# Binder notes: the Ile41 strand and Leu146 loop of a DUF3122 protein

## The target surface

The target is a DUF3122 domain-containing protein from Comamonadaceae, and the sequence used may be only one domain of it.

Target sequence: MANRAIRTLWALSLCVAGVMPAWAERLDDSASPRARVQATIEATGAAAGSPYVLATFRGVEYRLATGAYVGRRARISLVVPMLIDGLRSPAGLRLEWRGAGAFASGAAGPGERRVVWVGTVPAPWMVERLDLRMQLDLREWRATSLRALNVETYFEIEVMP

The binder is a minibinder of 85 residues.

Starting design: HKKKKIKVTIKPLGKERDGNKINYFLRLTFTNDDGEEEELPVKIAVPADGDAEEEARRRVRDLARLFAEVYGADEVEITFVDDDD

Predicted starting complex, target first:
């Protein structure tokens, strides 16, 4: 009885025309260069044997397919996945980035997202370059193979009413 | 159960002075028993004091061991290439 009334009320609220719920969609970045950007690795602790490492990636290029959104007002966010292969806890990774173009600089940890761009989508492709810095605590990392250690960030777009 | 052994070869690539520091550039090559190979370029910045090269070698050896542990090594063998033997 109460469940029917609640579902009916919620269904009517969801079916109201003229206001669509805002939601984010993952941008297709498959056209981005596949060549590995070579990281520069630095130990950041002063003590011998420190597990803290800074991995710096310069000029990472993203080619985002935005054709479905041209002319639409939108916000684009950088997303760090919650689940990262080889990472045992979110404390083992902090990502920082600096934008060289239209995207704002920022920082995020696993499971976080940050708005990097707001505006009217100007073209069917948006090409952006970021300098990335990953602060790693190597104690929190265990790879399954020599080539499994990777962190892939992605972008989401949210069309604004 | 097979012990996982990783060999790490450390090859000096060069150095540059940056103010009161020397930046040492090295390439670490990790090889496991399965024939997989991975290269990591490394920068070690140390004070330009008299022991800079020794300190850089100590720090890069420590770093190589830490990454080998990330890759799951039970045993680690580290070799500097510039030690021509």
């Amino acid at each position: 009885m109460a469940n029917r009334a609640i579902r009916t009320l919620w269904a009517l609220s969801l079916c109201v025309a003229g206001v669509m719920p805002a939601w984010a969609e993952r941008l297709d970045d498959s056209a981005s260069p596949r060549a590995r950007v070579q990281a520069t690795i630095e130990a950041t602790g002063a003590a011998a044997g420190s597990p803290y490492v800074l991995a710096t990636f310069r000029g990472v290029e993203y080619r985002l397919a935005t054709g479905a959104y041209v002319g639409r007002r939108a916000r684009i966010s950088l997303v760090v996945p919650m689940l990262i292969d080889g990472l045992r806890s979110p404390a083992g990774l902090r990502l920082e980035w600096r934008g060289a173009g239209a995207f704002a600089s920022g920082a995020a940890g696993p499971g976080e997202r940050r708005v990097v761009w707001v505006g009217t989508v100007p073209a069917p492709w948006m090409v952006e370059r970021l300098d990335l810095r990953m602060q790693l605590d190597l104690r929190e990392w265990r790879a399954t193979s020599l080539r499994a250690l990777n962190v892939e960030t992605y972008f989401e777009i949210e069309v604004m009413p | 159960h097979k012990k996982k052994k990783i060999k790490v070869t450390i090859k000096p690539l060069g150095k540059e002075r940056d103010g009161n520091k020397i930046n040492y550039f090295l390439r670490l090559t990790f090889t496991n028993d399965d024939g997989e190979e991975e290269e990591l370029p490394v920068k070690i910045a140390v004070p330009a004091d008299g022991d800079a090269e020794e300190e850089a070698r100590r720090r890069v050896r420590d770093l190589a061991r830490l990454f080998a542990e990330v890759y799951g090594a039970d045993e680690v063998e580290i070799t500097f290439v510039d030690d021509d033997d």

The binder covers two neighboring parts of the target. One is a strand, Thr40 to Ala43, which runs into a loop of small residues, Gly45 to Gly49. The other is the loop from Leu138 to Leu149, where Leu146 stands out as a greasy contact point. In the starting design, binder strands 2 and 3 met Leu146, strand 3 also paired with Ile41, and helix 1 filled the space between the two parts.

Nothing here was measured: the structures are predictions, and the effect of each change was inferred from how a structure prediction model rated the interface. Whether any of these designs really binds is unknown.

## Strand 3 and the helix face

Round 1 made three changes to the starting design: Glu38 to Leu, Pro41 to Asn and Arg58 to Glu. Glu38, on strand 3, formed a salt bridge with the target's Arg36 and lay against Leu146. Pro41 touched the target's Gln38 and paired backbone to backbone with Ile41. Arg58, on the helix, had no steady contact. The triple variant was predicted to bind the target far worse. The model could not settle on a placement, so there were no new contacts to read and no way to divide the blame. The starting design remained the best.

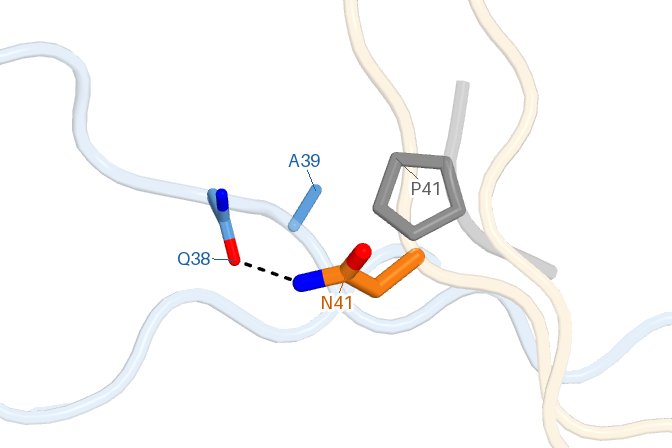
Pro41 to Asn on the binder, with the old side chain in gray, the new one in orange, and the target's Gln38 and Ala39 in blue. Dashes in these pictures mark polar contacts in a single prediction; only those that persist from model to model count as bonds in the text.

Round 2 changed two helix residues, Phe67 to Leu and Val70 to Leu. Phe67 packed against the target's Ile41, Val53 and Leu138. Val70 sat on Leu138, Trp141 and Leu149, and its backbone bonded to Ala143. Predicted affinity was flagged down, by a wide margin, and no trustworthy pose came back. Leucine is greasy too, but it lacks phenylalanine's ring and is bulkier than valine, so a poorer fit is a fair inference. Neither change was kept.

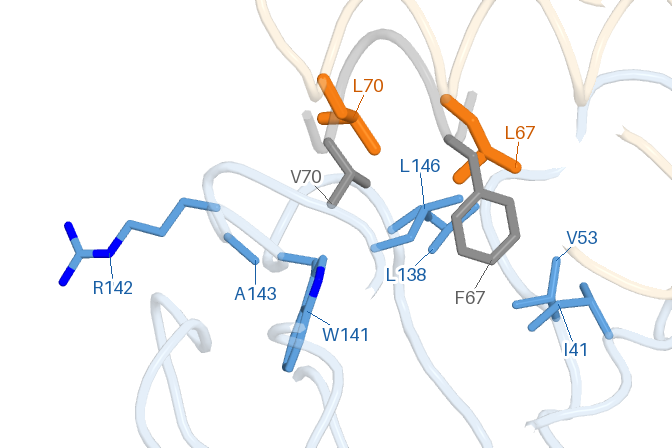
Phe67 to Leu and Val70 to Leu, beside the target's Ile41, Val53, Leu138, Trp141, Arg142, Ala143 and Leu146.

Round 3 combined Val42 to Ala, Phe67 to Leu and Gly72 to Ala. Val42 packed on the target's Ile41, Phe67 held the contacts just described, and Gly72 only grazed Arg142. Under these three changes, predicted binding to the target was far worse. Again the complex had no dependable arrangement. Alanine is smaller than valine and leucine has no ring, so lost greasy contact is a possible cause, though the three changes cannot be separated. The starting design stayed in place.

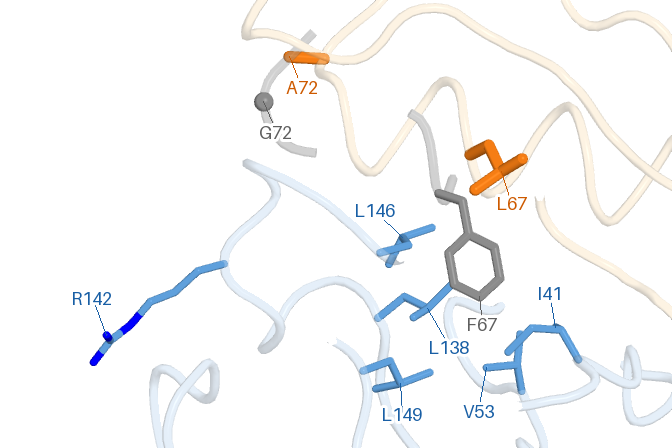
Phe67 to Leu and Gly72 to Ala, near the target's Ile41, Val53, Leu138, Arg142, Leu146 and Leu149.

Round 4 tested one change alone, Arg58 to Glu. This helix residue had no steady contact with the target. Predicted engagement of the target by the variant waned sharply, and the model lost its confident placement of the binder. The change swaps a positive charge for a negative one, but the contacts do not explain why that mattered so much. Arg58 was retained.

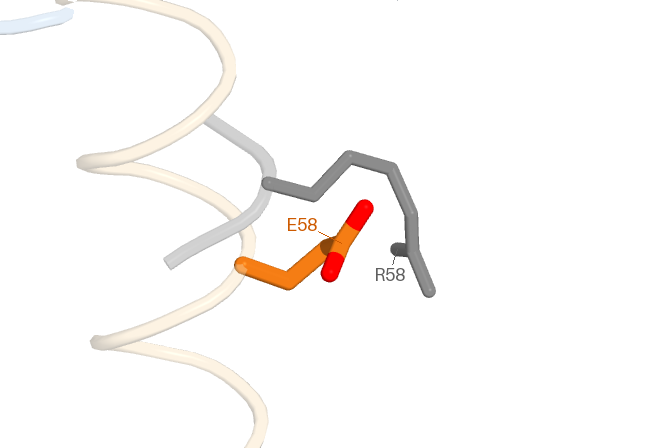
Arg58 to Glu on the binder's helix, with no target residue close enough to be drawn.

Round 5 changed Glu36 to Lys, Phe67 to Tyr and Val70 to Thr. Glu36, on strand 3, packed on the target's Leu146 and its side chain bonded to that residue's backbone. Phe67 and Val70 still had their greasy contacts. With all three changes made in this binder, predicted binding went down steeply. The predicted complex was too uncertain to show what replaced the old contacts. All three changes alter charge or add polarity, which probably suits these spots poorly, but no single one can be blamed. The starting design was still the best.

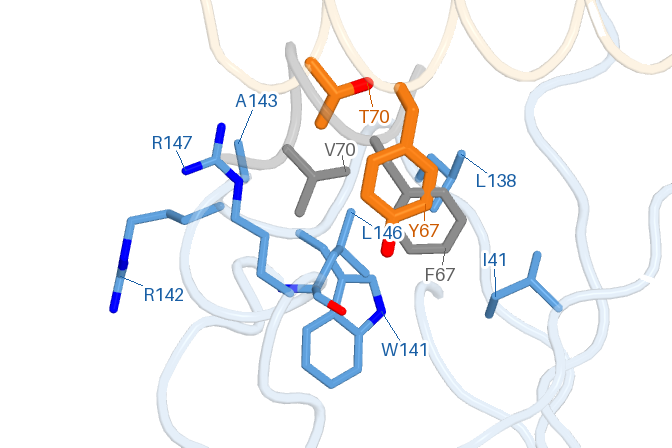
Phe67 to Tyr and Val70 to Thr, with the target's Ile41, Leu138, Trp141, Arg142, Ala143, Leu146 and Arg147.

## Along strand 3

Round 6 paired Lys2 to His with Pro41 to Asn. Lys2, in a loop, had no steady contact. Pro41 touched the target's Gln38 and paired with Ile41 through its backbone. The double variant was predicted to bind the target better, and both changes were carried forward. Asn41 kept the backbone pairing with Ile41, His2 still touched nothing steadily, and Val42 no longer packed on Ile41. These contacts do not account for the gain, and the two changes were not tested apart.

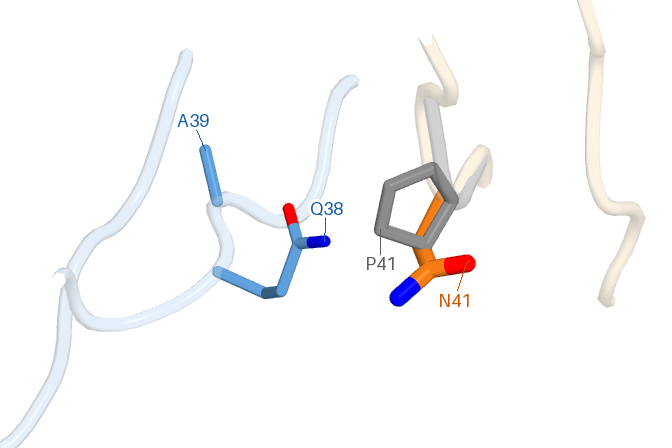
Pro41 to Asn, beside the target's Gln38 and Ala39.

Round 7 made a single change to that new best design, Glu38 to Leu. In this version Glu38 packed on the target's Leu146, and its earlier salt bridge with Arg36 was no longer seen. The flag for predicted affinity read up, so Leu38 joined His2 and Asn41 in the best design so far. Leu38 packed on Leu146, Arg147 and Ala148. The binder's Tyr71 also gained contacts with Ala143 and Arg147, while Phe67 lost its touch on Leu149. A greasy side chain probably suits Leu146 better than a charged one.

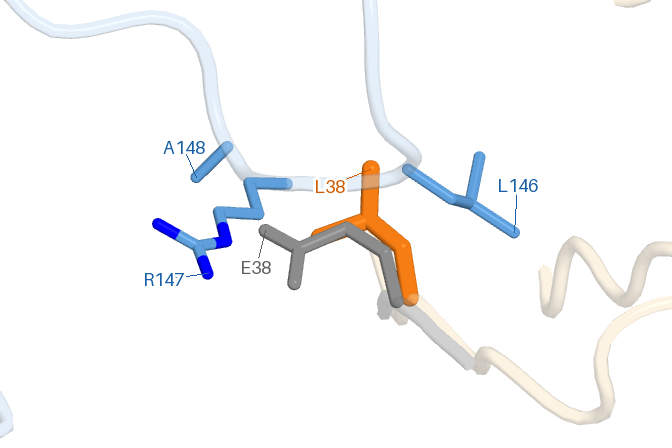
Glu38 to Leu, against the target's Leu146, Arg147 and Ala148.

## Strand 2, the helix and the alanine loop

Round 8 changed Phe30 to Leu and Asp62 to Ala. Phe30, on strand 2, packed on the target's Leu146. Asp62, on the helix, packed on Gly49 and its side chain bonded to that residue's backbone. Under this pair, predicted binding was far worse. Leu30 only grazed Leu146, and Ala62 packed on Ala47. Glu36 and Leu38 lost their packing on Leu146, and a few new contacts elsewhere did not make up for it. Alanine cannot form a side-chain hydrogen bond, which may have contributed. Neither change was kept.

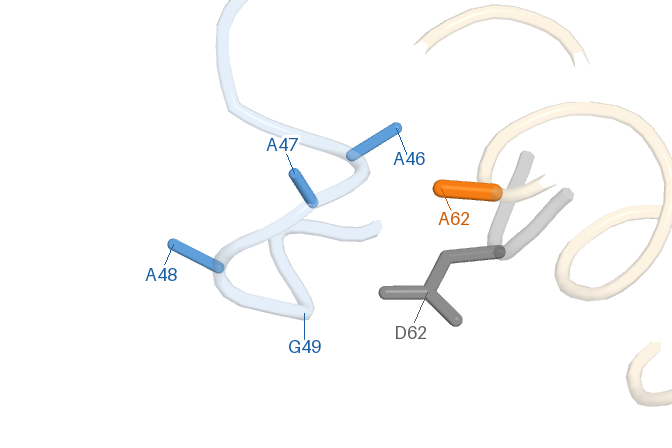
Asp62 to Ala, near the target's Ala46, Ala47, Ala48 and Gly49.

Round 9 brought Asn32 to Val, Leu38 to Pro and Val70 to Ile. Asn32 packed on the target's Leu146, Leu38 covered Leu146 to Ala148, and Val70 sat on Leu138, Trp141 and Leu149 while its backbone bonded to Ala143. Predicted engagement of the target dropped away heavily, with no clear pose left to inspect. Proline often disturbs a strand, so Pro38 is a plausible contributor, but the trio was never split. The best design from round 7 stood.

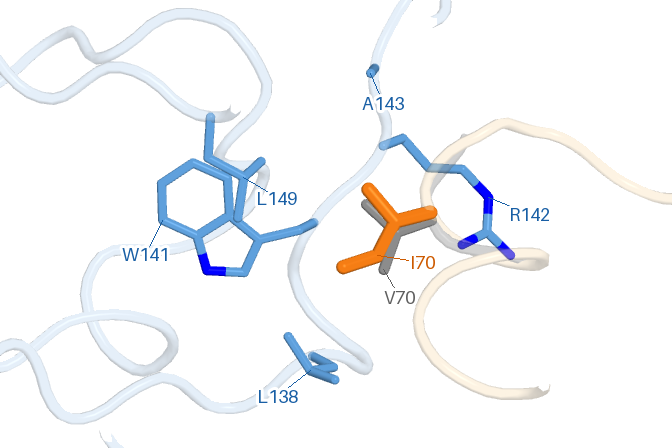
Val70 to Ile, beside the target's Leu138, Trp141, Arg142, Ala143 and Leu149.

Round 10 joined Ile44 to Met, on strand 3, with Arg58 to Glu. Neither original residue had a steady contact with the target. With both changes made, predicted binding fell a long way. Met44 did pack on the target's Ala43, and Asn41 gained a backbone bond to Ala39. However, Leu38 lost Arg147 and Ala148, and Asp62 lost its bond to Gly49. The reversed charge at position 58 is the likelier cause, since it had also failed alone. Both changes were dropped.

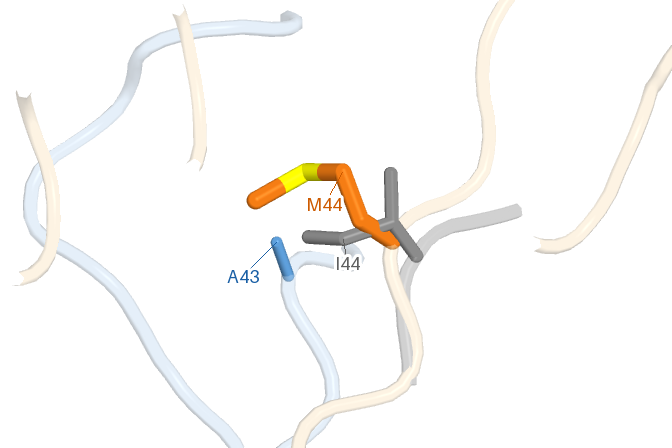
Ile44 to Met, near the target's Ala43.

Round 11 changed Asn41 to Glu and Val46 to Gly, both on strand 3. Asn41 now bonded to the target's Gln38 as well as pairing with Ile41 through its backbone. Val46 had no steady contact. The double variant was predicted to bind the target far worse, and its position on the target was left unresolved. Glycine is flexible and may have loosened the strand, while Glu41 added a charge. The result does not say which mattered, and Asn41 and Val46 stayed.

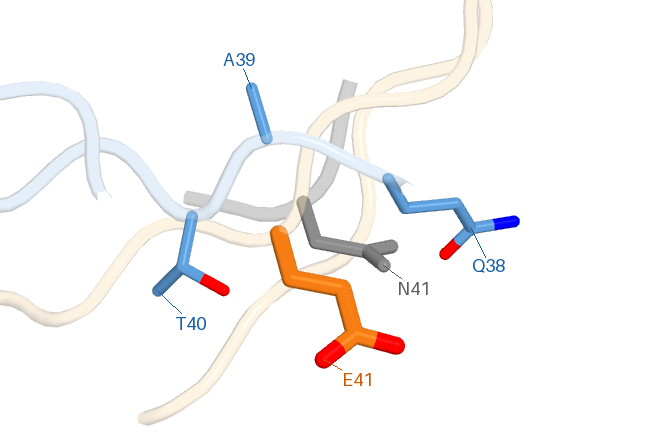
Asn41 to Glu, with the target's Gln38, Ala39 and Thr40.

Round 12 changed Asp62 to Met, Tyr71 to Val and Gly72 to Trp. Asp62 held Gly49. Tyr71 packed on the target's Ala143, Leu146, Arg147 and Leu149, and its side chain bonded to the backbone of Arg147. Gly72 just brushed Arg142. The affinity flag was strongly down in prediction, and the new contacts could not be read with any confidence. Valine has neither tyrosine's ring nor its hydroxyl, so it could not replace those contacts, though the other changes may also have hurt. The best design was unchanged.

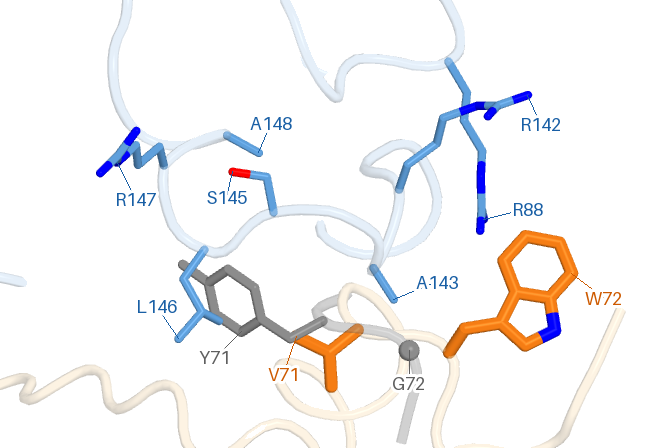
Tyr71 to Val and Gly72 to Trp, around the target's Arg88, Arg142, Ala143, Ser145, Leu146, Arg147 and Ala148.

Round 13 tried Asn32 to Val, Asn41 to Leu and Arg59 to Val. Asn32 packed on the target's Leu146, Asn41 bonded to Gln38 and paired with Ile41, and Arg59, on the helix, lightly touched Ala46. Under these changes, predicted binding was worse, though not drastically. Val32 still packed on Leu146, and Leu41 kept the backbone pairing but not the bond to Gln38. Val59 made only slight contact with Ala43. Leucine's side chain cannot hydrogen-bond, which may explain part of the loss. None of the three was kept.

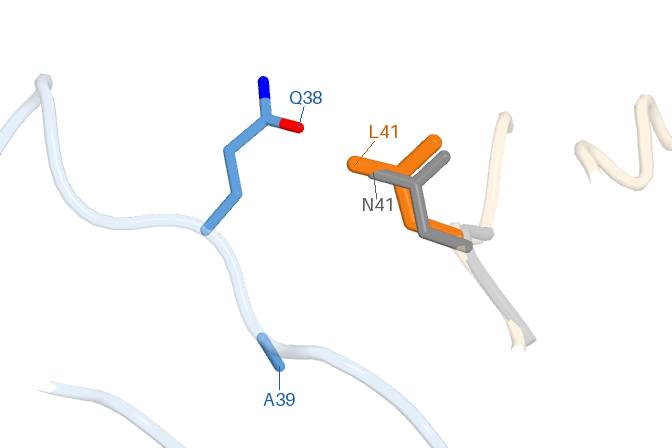
Asn41 to Leu, beside the target's Gln38 and Ala39.

Round 14 changed Leu40 to Ile, on strand 3, and Arg59 to His. Leu40 had a marginal contact with the target's Ile41, and Arg59 had one with Ala46. Predicted engagement of the target held steady. Ile40 packed on Ile41, and His59 packed on Ala47 and Ala48. The extra contacts brought no clear gain, and the contacts themselves do not say why. The best design so far kept Leu40 and Arg59.

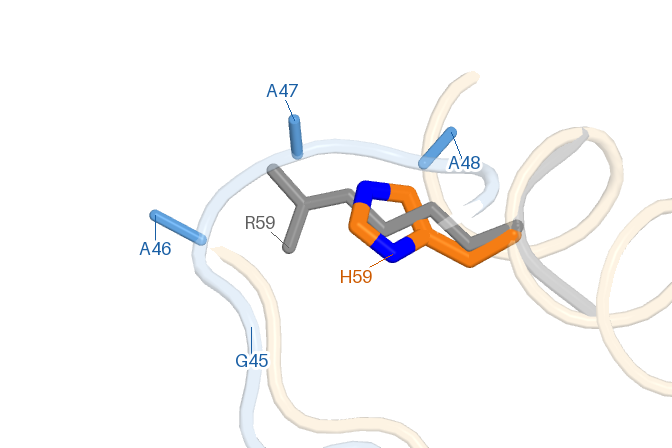
Arg59 to His, near the target's Gly45, Ala46, Ala47 and Ala48.

Round 15 changed Phe30 to Met, Glu36 to Arg and Tyr71 to Met. Phe30 packed on the target's Leu146. Glu36 packed on Ser145 and Leu146 and bonded to the backbone of Leu146, and Tyr71 had its wide set of contacts around Arg147. When all three were made, predicted binding went down severely, and the model offered no reliable view of the interface. Two aromatic rings were lost and one charge was reversed, any of which could have mattered. All three original residues stayed.

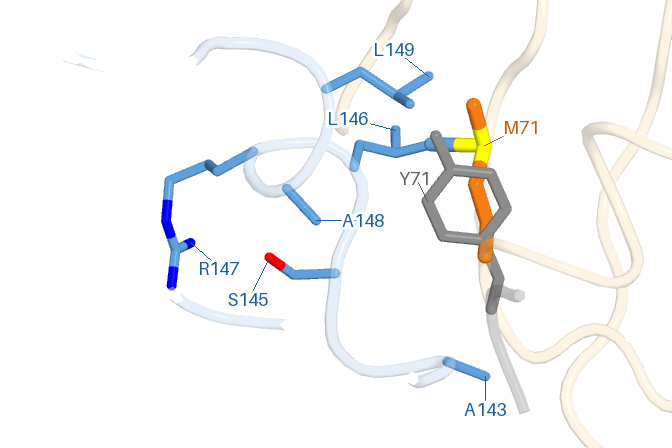
Tyr71 to Met, with the target's Ala143, Ser145, Leu146, Arg147, Ala148 and Leu149.

Round 16 brought back Phe30 to Leu and Asp62 to Ala, now with Glu69 to Arg on the helix. Phe30 packed on the target's Leu146, Asp62 held Gly49, and Glu69 barely reached Arg142. This triple variant was predicted to bind the target better, and all three changes were carried forward. Leu30 packed on Leu146, Ala62 packed on Ala48, and the binder's Arg59 gained contact with Ala48. Arg69 is the only difference from the failed pair in round 8, yet it still barely met Arg142, so its contacts do not explain the reversal.

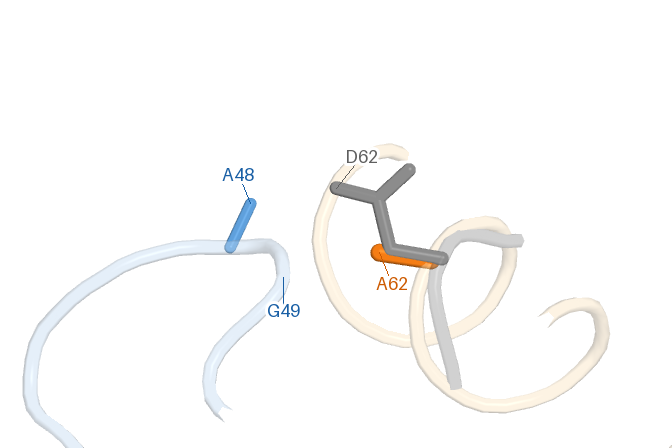
Asp62 to Ala, beside the target's Ala48 and Gly49.

Round 17 changed Leu30 to Ile, Val42 to Trp and Arg59 to Phe. Leu30 packed on the target's Leu146, and Val42 lightly touched Ile41. Arg59 packed on Ala48, and its side chain bonded to the backbone of Ala46. The predicted affinity flag was down, again by a large step, and the binder's placement became uncertain. Phenylalanine cannot form arginine's side-chain hydrogen bond, which may be part of the reason. The design from round 16 remained the best.

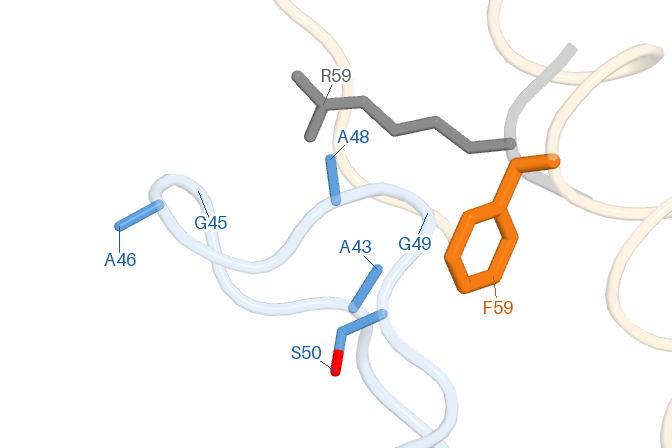
Arg59 to Phe, near the target's Ala43, Gly45, Ala46, Ala48, Gly49 and Ser50.

## The complete interface

The overall best was the round 16 design, which carried His2, Leu30, Leu38, Asn41, Ala62 and Arg69. It was predicted to be far better than the starting design, with a confident interface.

Final design: HHKKKIKVTIKPLGKERDGNKINYFLRLTLTNDDGEELELNVKIAVPADGDAEEEARRRVRALARLFARVYGADEVEITFVDDDD

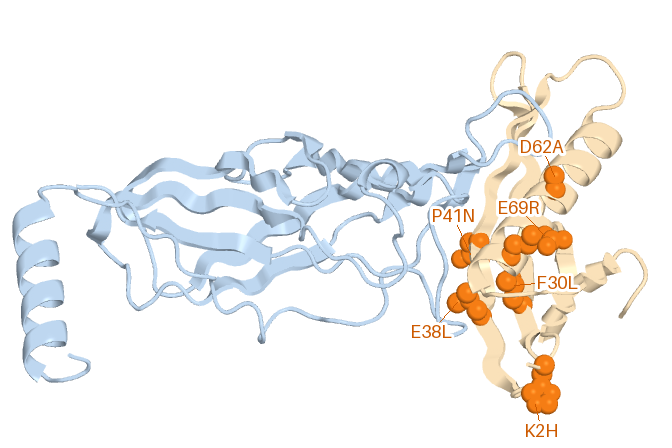
The whole final complex, with the target in pale blue, the binder in pale orange, and the side chains that differ from the starting design as orange spheres.

## What this target wants from a binder

The predictions favored a greasy patch over the target's Leu146. Leu38 has the clearest support, because Glu38 to Leu helped on its own. Leu30 also packed there in the best design, but it fared well only when Arg69 was present. Glu36 added a side-chain bond to the backbone of Leu146, and both rounds that gave this position a positive charge did far worse, though always alongside other changes.

On the strand side, the predictions favored backbone pairing with Ile41 through positions 41 and 43. Asn41 arrived with His2 in a round that improved, while Glu41 and Leu41 appeared only in losing combinations. Lys43, never varied, formed a salt bridge with the target's Glu42.

On the helix, Phe67, Val70 and Tyr71 joined the two parts of the surface. Every round that altered any of them did far worse, which favors keeping an aromatic ring at 67, a small greasy side chain at 70 and tyrosine at 71. None was changed alone, so this remains an inference. Near the alanine loop, Ala62 fitted in the best design, and Arg59 could reach the backbone of Ala46. His59 was tolerated alongside Ile40, but Val59 and Phe59 came only in losing sets.

The clearest thing to avoid is a negative charge at position 58. Arg58 to Glu did far worse alone and in both combinations, even though Arg58 had no steady contact with the target. A residue that does not touch the target can still matter to the prediction.